User: The target is a Tyr recombinase domain-containing protein from Planctomycetota.

Target sequence: MVREPWKLTRAMFLATDEVERLLAWLQLQVDQAPPGELTPRVDQFLIEALVYSGLRNSELCRLTLADTSLTLGQPVFRVAGTPREDRTVLLPALLDRRVRDYIEQVRPRLERPPREPGSPSPTESPLLLNERGRPYERTALYRRVVRILSGAGLADRASVQLLRHTYGYLAYLRTGGNLLFVQRQLGHAHPMVTAVYAEFVDWPGQELANRVVGTTG

Starting minibinder: SEEKEELIEKILDELDDAVQDLEEFLVMVTFLRTSDPGHGLYQSVKKFVDANRAKFRKIYREIMDMFDQLEELGALTPDKRELRELLQAQEPLL

Co-folded model of the target and the binder:
Amino acid sequence: MVREPWKLTRAMFLATDEVERLLAWLQLQVDQAPPGELTPRVDQFLIEALVYSGLRNSELCRLTLADTSLTLGQPVFRVAGTPREDRTVLLPALLDRRVRDYIEQVRPRLERPPREPGSPSPTESPLLLNERGRPYERTALYRRVVRILSGAGLADRASVQLLRHTYGYLAYLRTGGNLLFVQRQLGHAHPMVTAVYAEFVDWPGQELANRVVGTTG
Amino acid sequence: SEEKEELIEKILDELDDAVQDLEEFLVMVTFLRTSDPGHGLYQSVKKFVDANRAKFRKIYREIMDMFDQLEELGALTPDKRELRELLQAQEPLL
């Protein structure tokens, strides 16, 4: 079946229950892993980073430590839009904690040579390291994501943009249709592109109409 | 070789981003072709498409060049070949 590249279909993103099952499966792999094993923790981090930031795979691979800002109250990824406009992606608290844990507990063990306690990495170093301590390449990241999805029973859903589309859908759904927020997070040039996610969210119109009154005492 | 592999990975990285940008533009073109001109977003989308068509024609040509480079390097997979054909079919919209 030939898919038109500009039409979003249900198969191109995960529904809320599918995300919940994927994340639960990832947590189970972490819980069952031998002490000291990094692979399940890296897998969990990669999936959560993509699904809860909406970054393209290439964007995640290009982030440096300097591009992460875990300042009080506003954790962000600063995404270079080369040659397009830069954007700042706000991170949910869950992802902020995962990024901190990755930087503090996982990444030092991936560095070659391993980082000593108290020795900071250069801020221009890549956030994401492969098993050889080198920058993660976009194709290698994609292959790993496919392997993770296959292990979770989702092999037939793999696509380059699966998790980014999932973010777009979740963000639209869970912010109550805040189209401009989702547009800014994904870096869409026009809100019509973001509006494709609205097709998959249905709120009862009467309930929305009642919200206009707000809370009156 | 390592140099050839590095070149292939660079091209694939640039290709995937460029294709995503073109696809987003094609969403807007498709909207204009299939929507009532009275739709509240119609004029805003039309203004954006009209202002950016030349840019996306250039992006399209760059994408085709990257597919050609991958083919010359023996790195054009069946799924990328199918994608190339799909996008080529959309050239008249640009």
């Amino acid at each position: 079946m030939v898919r038109e590249p500009w039409k979003l279909t249900r198969a191109m993103f995960l529904a809320t229950d599918e995300v919940e099952r994927l994340l639960a499966w990832l947590q189970l792999q972490v819980d069952q892993a031998p002490p000291g094993e990094l692979t399940p923790r890296v897998d969990q981090f990669l999936i959560e980073a993509l699904v809860y930031s909406g970054l393209r795979n290439s964007e995640l691979c290009r982030l440096t430590l300097a591009d992460t800002s875990l300042t009080l109250g506003q954790p962000v990824f600063r995404v270079a839009g080369t040659p397009r406009e830069d954007r700042t992606v706000l991170l949910p608290a869950l992802l902020d904690r995962r990024v901190r844990d990755y930087i503090e507990q996982v990444r030092p063990r991936l560095e070659r040579p391993p980082r000593e306690p108290g020795s900071p990495s250069p801020t221009e170093s890549p956030l994401l390291l492969n098993e050889r301590g080198r920058p993660y390449e976009r194709t290698a990241l994609y292959r790993r994501v496919v392997r993770i999805l296959s292990g979770a029973g989702l092999a037939d859903r793999a696509s380059v943009q699966l998790l980014r589309h999932t973010y777009g859908y979740l963000a639209y759904l869970r912010t109550g249709g805040n189209l401009l927020f989702v547009q800014r997070q994904l870096g869409h040039a026009h809100p019509m592109v973001t509006a494709v996610y609205a097709e998959f969210v249905d709120w009862p119109g009467q309930e929305l109409a009642n919200r206009v009154v707000g809370t009156t005492g | 070789s390592e140099e050839k592999e590095e070149l292939i990975e660079k091209i694939l990285d640039e290709l995937d981003d460029a294709v995503q940008d073109l696809e987003e533009f094609l969403v807007m073109v498709t909207f204009l072709r299939t929507s009532d001109p009275g739709h509240g977003l119609y004029q805003s989308v039309k203004k954006f498409v009209d202002a950016n068509r030349a840019k996306f024609r250039k992006i399209y040509r760059e994408i085709m060049d990257m597919f050609d480079q991958l083919e010359e390097l023996g790195a054009l997979t069946p799924d990328k070949r199918e994608l190339r054909e799909l996008l080529q079919a959309q050239e008249p919209l640009l």

Expert: Every structure and effect on binding described here comes from computation, not measurement.

User: Take the starting binder as the template. Does alanine in place of Leu26, with valine in place of Leu41, disrupt its association with the target?

Expert: Yes, predicted association weakens. Ala26 still meets the target's Trp6, but Val41 scarcely reaches the target's Met192, which leucine rests against. Smaller side chains probably bury less hydrophobic surface, though either substitution could be responsible. The template stays.

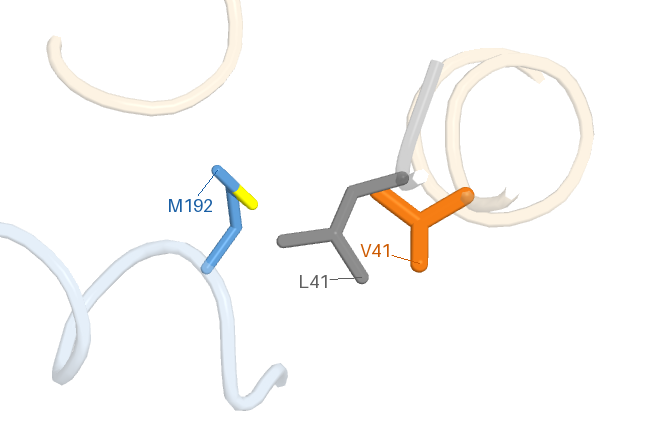
Valine in place of Leu41 beside target Met192, with the old side chain gray, the new one orange and the target blue. Each close-up shows one of several predicted models, with close polar atoms joined by dashes; a bond that most other predictions lack is treated as absent in the text.

User: Does arginine in place of Asp17 sacrifice binding strength?

Expert: No, predicted strength is about the same. Position 17 loses its hydrogen bond to target Ser58 and brings a positive charge near target Arg138. New hydrogen bonds from binder Asp13 to target Asn57 and Thr139 may compensate. The template keeps Asp17.

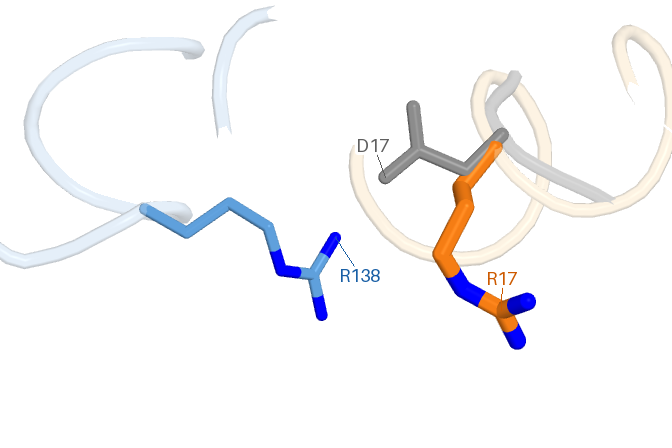
Arginine in place of Asp17 near target Arg138, with the old binder overlaid on the new pose.

User: Is tyrosine in place of Leu93 expected to enhance or reduce affinity?

Expert: It is expected to enhance affinity greatly. Leu93, in the binder's third helix, has no lasting target contact. Tyrosine lies against target Arg3 and hydrogen-bonds to its backbone, suggesting that the longer, hydroxyl-tipped side chain adds an anchor. This mutant becomes the template.

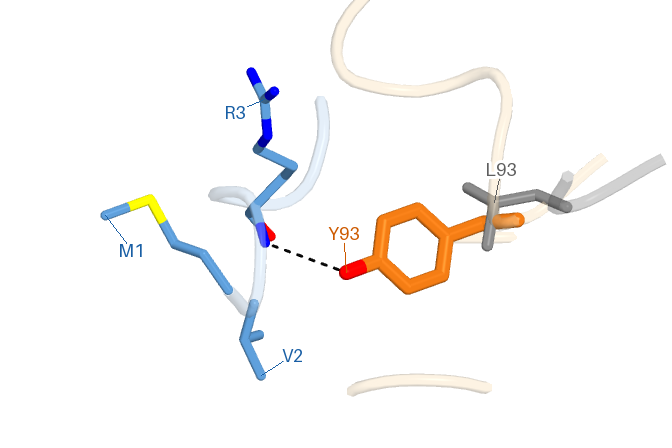
Tyrosine in place of Leu93, with target Met1, Val2 and Arg3.

User: Does the mutant with leucine in place of Glu24 outperform the template at binding?

Expert: No, it is predicted to underperform badly. Glu24, in the first helix, forms salt bridges with target Arg56, Arg84 and Arg164. With leucine, the binder cannot be placed reliably, plausibly because this positive cluster loses a countercharge. Glu24 stays.

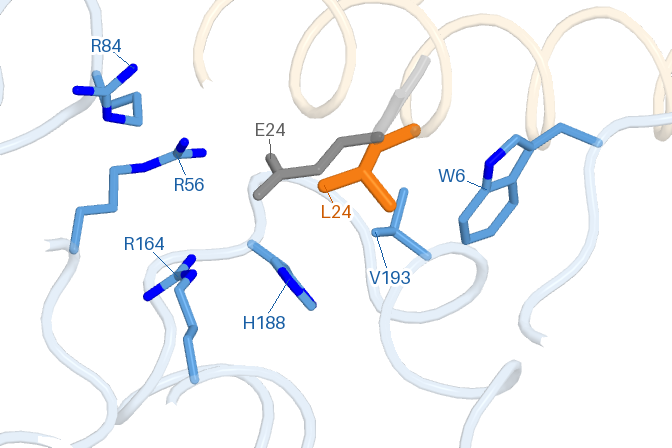
Leucine in place of Glu24, with target Trp6, Arg56, Arg84, Arg164, His188 and Val193.

User: Should I expect histidine in place of Gln20, with glutamine in place of Ala89, to boost binding?

Expert: No, expect a decline. His20 still sits against target Arg56 and Gln161 but lacks glutamine's hydrogen bond to Arg56, perhaps because the ring is less adaptable. Gln89 also loses most of alanine's contact with target Arg3. Either loss could matter, and neither substitution is kept.

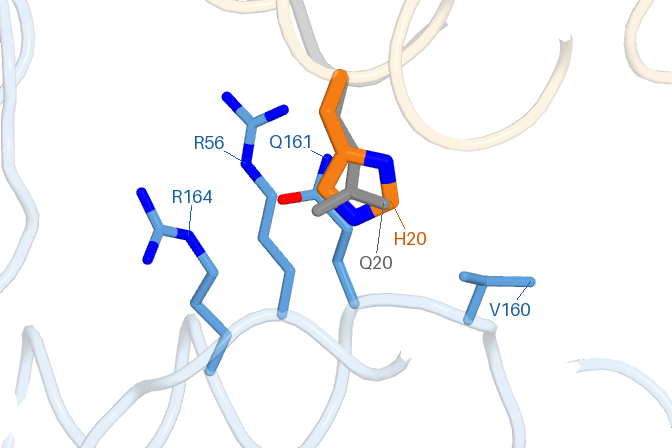
Histidine in place of Gln20, with target Arg56, Val160, Gln161 and Arg164.

User: Does asparagine in place of Gln20, with leucine in place of Lys80, improve complementarity at the interface?

Expert: No, modelled binding worsens sharply. Asparagine keeps the amide but is one carbon shorter, and only grazes target Arg56 and Gln161. The binder's Glu23 and Glu24 also lose bonds to target Gln161 and Arg84, respectively. Lys80 has little contact to lose, so shortened reach at position 20 is the likelier, though unproven, cause. The template stands.

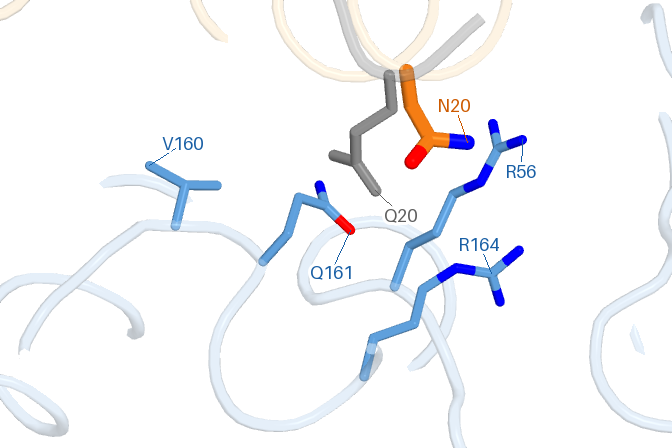
Asparagine in place of Gln20, with target Arg56, Val160, Gln161 and Arg164.

User: Does alanine in place of Asp16 disrupt association?

Expert: Yes, association is predicted to suffer. Asp16, in the first helix, leans on target Val160, which alanine hardly reaches. Binder Leu12 and Phe48 lose contacts too, so aspartate may help seat the binder. It is retained.

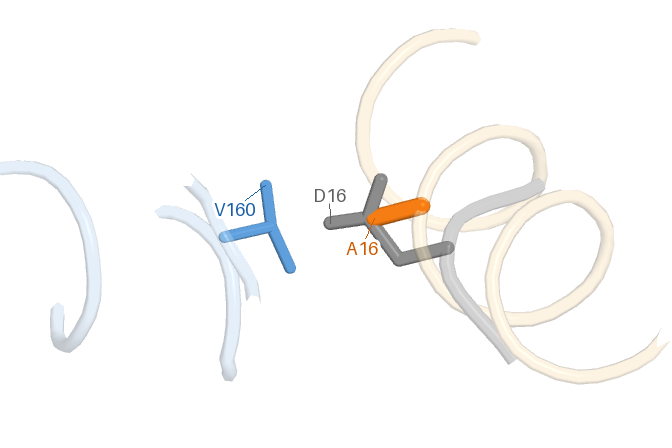
Alanine in place of Asp16 beside target Val160.

User: Does phenylalanine in place of Glu23, with leucine in place of Glu24, sacrifice binding strength?

Expert: Yes, much of the predicted strength is lost, and no dependable bound arrangement emerges. These nonpolar side chains cannot reproduce Glu23's hydrogen bond to target Gln161 or Glu24's salt bridges. Leu24 is already very damaging alone, so this says little about Phe23. Both glutamates stay.

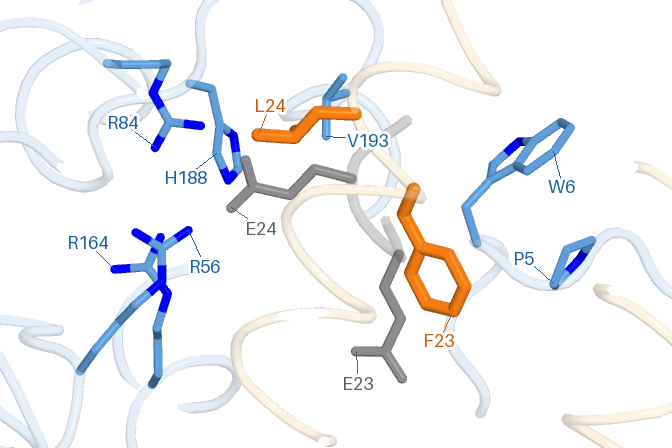
Phenylalanine and leucine in place of Glu23 and Glu24, with target residues including Trp6, Arg56, Arg84 and Arg164.

User: Is lysine in place of Glu9, with glutamate in place of Met28, expected to enhance or reduce affinity?

Expert: It is expected to reduce affinity severely. Glu9 hydrogen-bonds to target Thr139 and pairs with target Arg143, whereas lysine confronts that arginine with a like charge. Glu28 keeps methionine's contacts with target His190 and Val193 and adds a hydrogen bond to the histidine, but burying a charge can be costly. Both may contribute, and neither is kept.

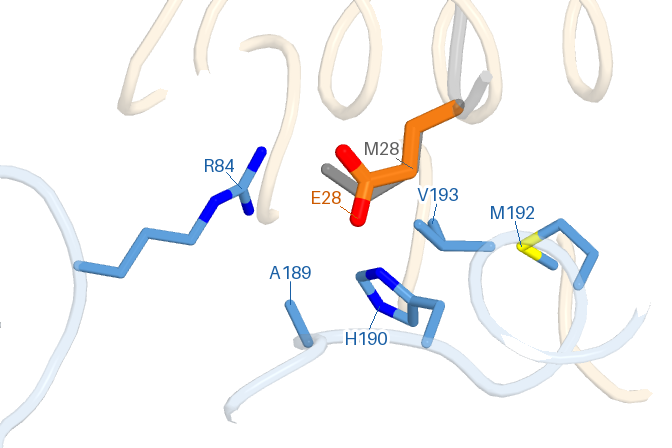
Glutamate in place of Met28 near target His190, Met192 and Val193, with the old binder overlaid on the new pose.

User: Does the mutant with glycine in place of Asp13 and tyrosine in place of Phe48 outperform the template?

Expert: No, its computed binding falls far short. Glycine gives up aspartate's salt bridge and other contacts with target Arg138, and its flexibility may loosen the first helix. In the second helix, Tyr48 keeps contact with target Ala189 but loses His190. The effects cannot be separated, and the template is unchanged.

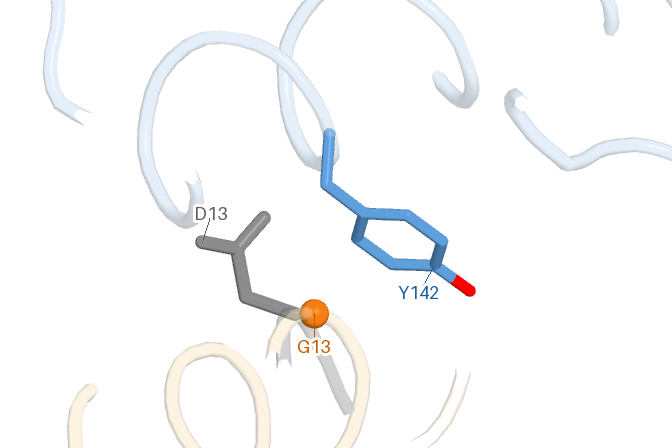
Glycine in place of Asp13 near target Tyr142, with the old binder overlaid on the new pose.

User: Should I expect tyrosine in place of Glu9, with alanine in place of Asp13, to boost binding?

Expert: Yes, a boost is predicted. Both positions trade salt bridges for packing: Tyr9 lies against target Tyr142, Arg143 and Val146, and Ala13 against Tyr142. Binder Glu6 now pairs with target Arg143. This patch seems to welcome nonpolar surface, and an acid at position 13 is evidently dispensable here. Both substitutions enter the template.

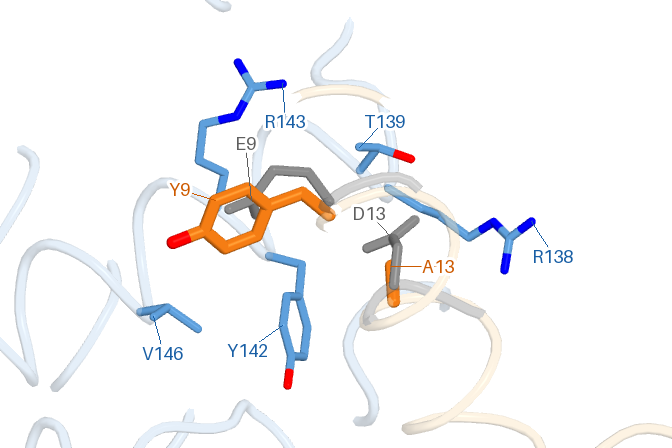
Tyrosine and alanine in place of Glu9 and Asp13 near target Arg138, Tyr142, Arg143 and Val146, with the old binder overlaid on the new pose.

User: Does glutamine in place of Leu41 improve complementarity?

Expert: No, modelled binding is essentially unchanged. Like leucine, glutamine rests on target Pro191 and Met192, so reach may matter more than strict hydrophobicity at this second-helix site. The template keeps Leu41.

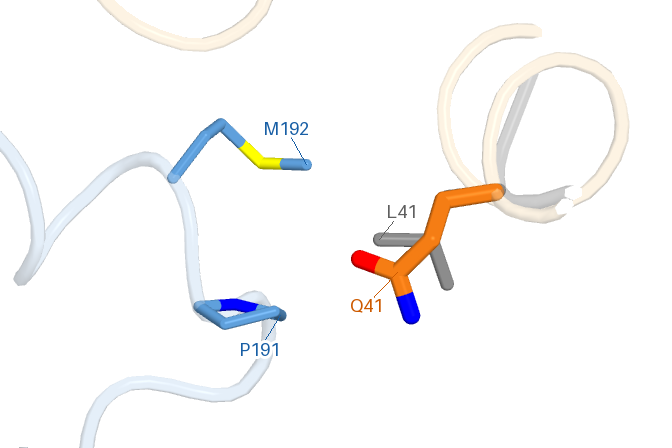
Glutamine in place of Leu41, with target Pro191 and Met192.

User: Does glutamate in place of Asp17, with phenylalanine in place of Asp79, disrupt association?

Expert: No, predicted association improves. Asp17 pairs with target Arg138 in the template, while the longer glutamate hydrogen-bonds to target Ser58 and the backbone of Asn57 and Ser58. In the third helix, Asp79 touches only target Asp156, whereas phenylalanine also covers Ala11, Met12 and Arg157. Added reach, broader packing and relief of repulsion between acids could all help. Both are carried forward.

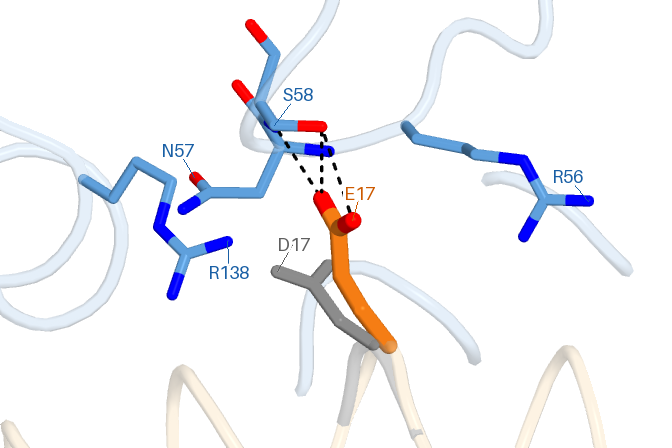
Glutamate in place of Asp17, with target Arg56, Asn57, Ser58 and Arg138.

User: Does leucine in place of Glu5, with glycine in place of Ala89, sacrifice binding strength?

Expert: No, computed strength is preserved. Before and after, position 5 merely brushes target Arg143 and position 89 target Arg3, so both appear peripheral. Neither substitution is adopted.

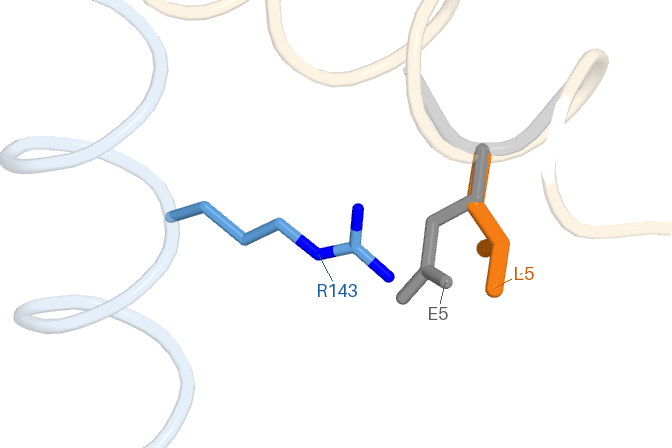
Leucine in place of Glu5 near target Arg143.

User: Is histidine in place of Arg33 expected to enhance or reduce affinity?

Expert: It is expected to do neither. Arginine hydrogen-bonds to the backbone of target Arg3, while histidine finds no stable partner. That bond apparently adds little, though the template retains Arg33.

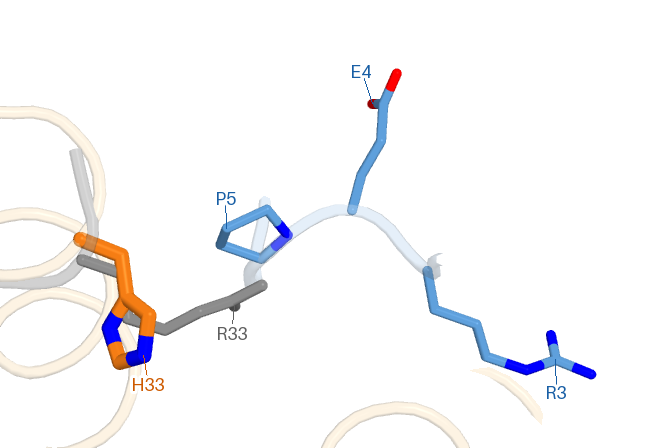
Histidine in place of Arg33, with target Arg3, Glu4 and Pro5.

User: Does the mutant with valine in place of both Ala13 and Leu87 outperform the template?

Expert: No, they are predicted to perform alike. Val13 extends alanine's contact with target Tyr142 to Arg138 and Thr139, but binder Glu17 loses its hydrogen bonds to the target backbone, possibly cancelling the gain. Val87 meets target Trp6 as leucine does. The template stays.

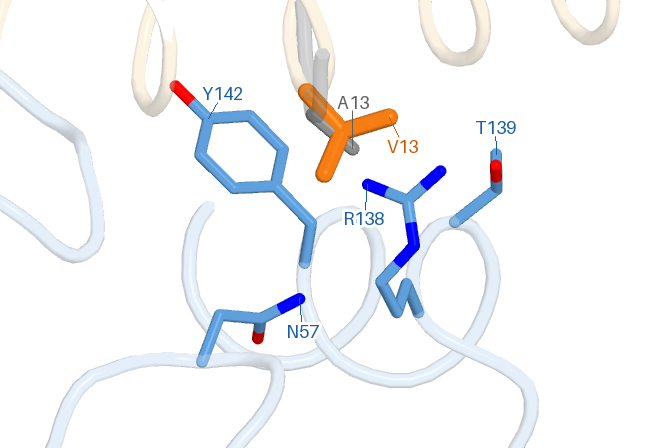
Valine in place of Ala13, with target Asn57, Arg138, Thr139 and Tyr142.

User: Should I expect serine in place of Thr30, with aspartate in place of Phe48, to boost binding?

Expert: No, expect no real change. Serine preserves threonine's contact with target Pro5 and its hydrogen bond to the backbone of target Trp6. Asp48 replaces packing against target His190 with a hydrogen bond, seemingly an even trade. Neither is kept.

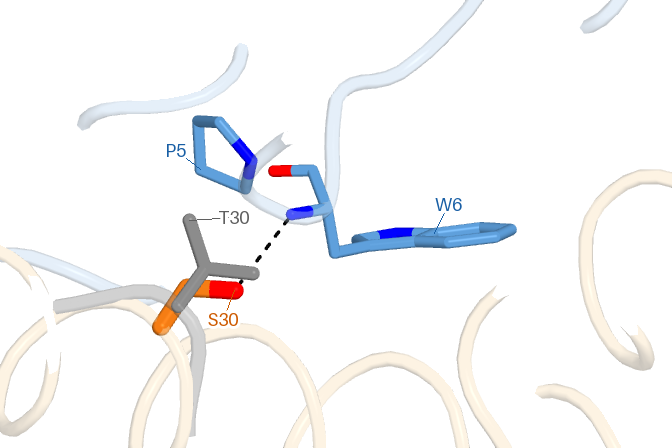
Serine in place of Thr30, with target Pro5 and Trp6.

User: Which design is best overall, and what does this target want from a binder?

Expert: The best carries Tyr9, Ala13, Glu17, Phe79 and Tyr93. It is predicted to bind far better than the start, with a confidently modelled interface.

Final sequence: SEEKEELIYKILAELDEAVQDLEEFLVMVTFLRTSDPGHGLYQSVKKFVDANRAKFRKIYREIMDMFDQLEELGALTPFKRELRELLQAQEPYL

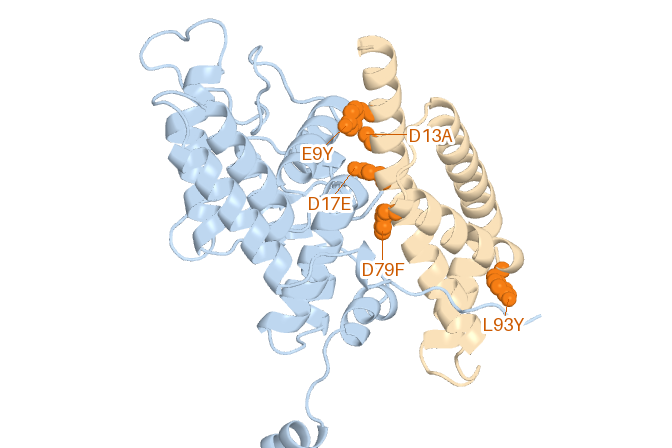
The final complex, with the target pale blue, the binder pale orange and side chains that differ from the start as orange spheres.

The predictions favor a polar middle on the binder's first helix: Glu24 against the target's arginine cluster, Gln20 reaching target Arg56, Asp16 against target Val160, and Glu17 bonding to target Asn57 and Ser58.

Around it, they favor aromatic and nonpolar packing. Binder Tyr93 on target Arg3 is the clearest gain. Tyr9 and Ala13 on the target helix bearing Tyr142, and Phe79 near target Met12, are supported only by paired substitutions. Binder Leu26 and Leu41 cover target Trp6 and Met192, although glutamine also serves at 41. Positions 5, 30, 33 and 87 appear more forgiving.

Above all, the predictions argue against replacing the binder's acid at 24 with a hydrophobic residue, and also against trimming Asp16 to alanine. With less certainty about individual causes, they disfavor a shorter or ring-shaped side chain at 20, glycine at 13, a positive charge at 9 combined with an acid at 28, and shrinking 26 and 41 together.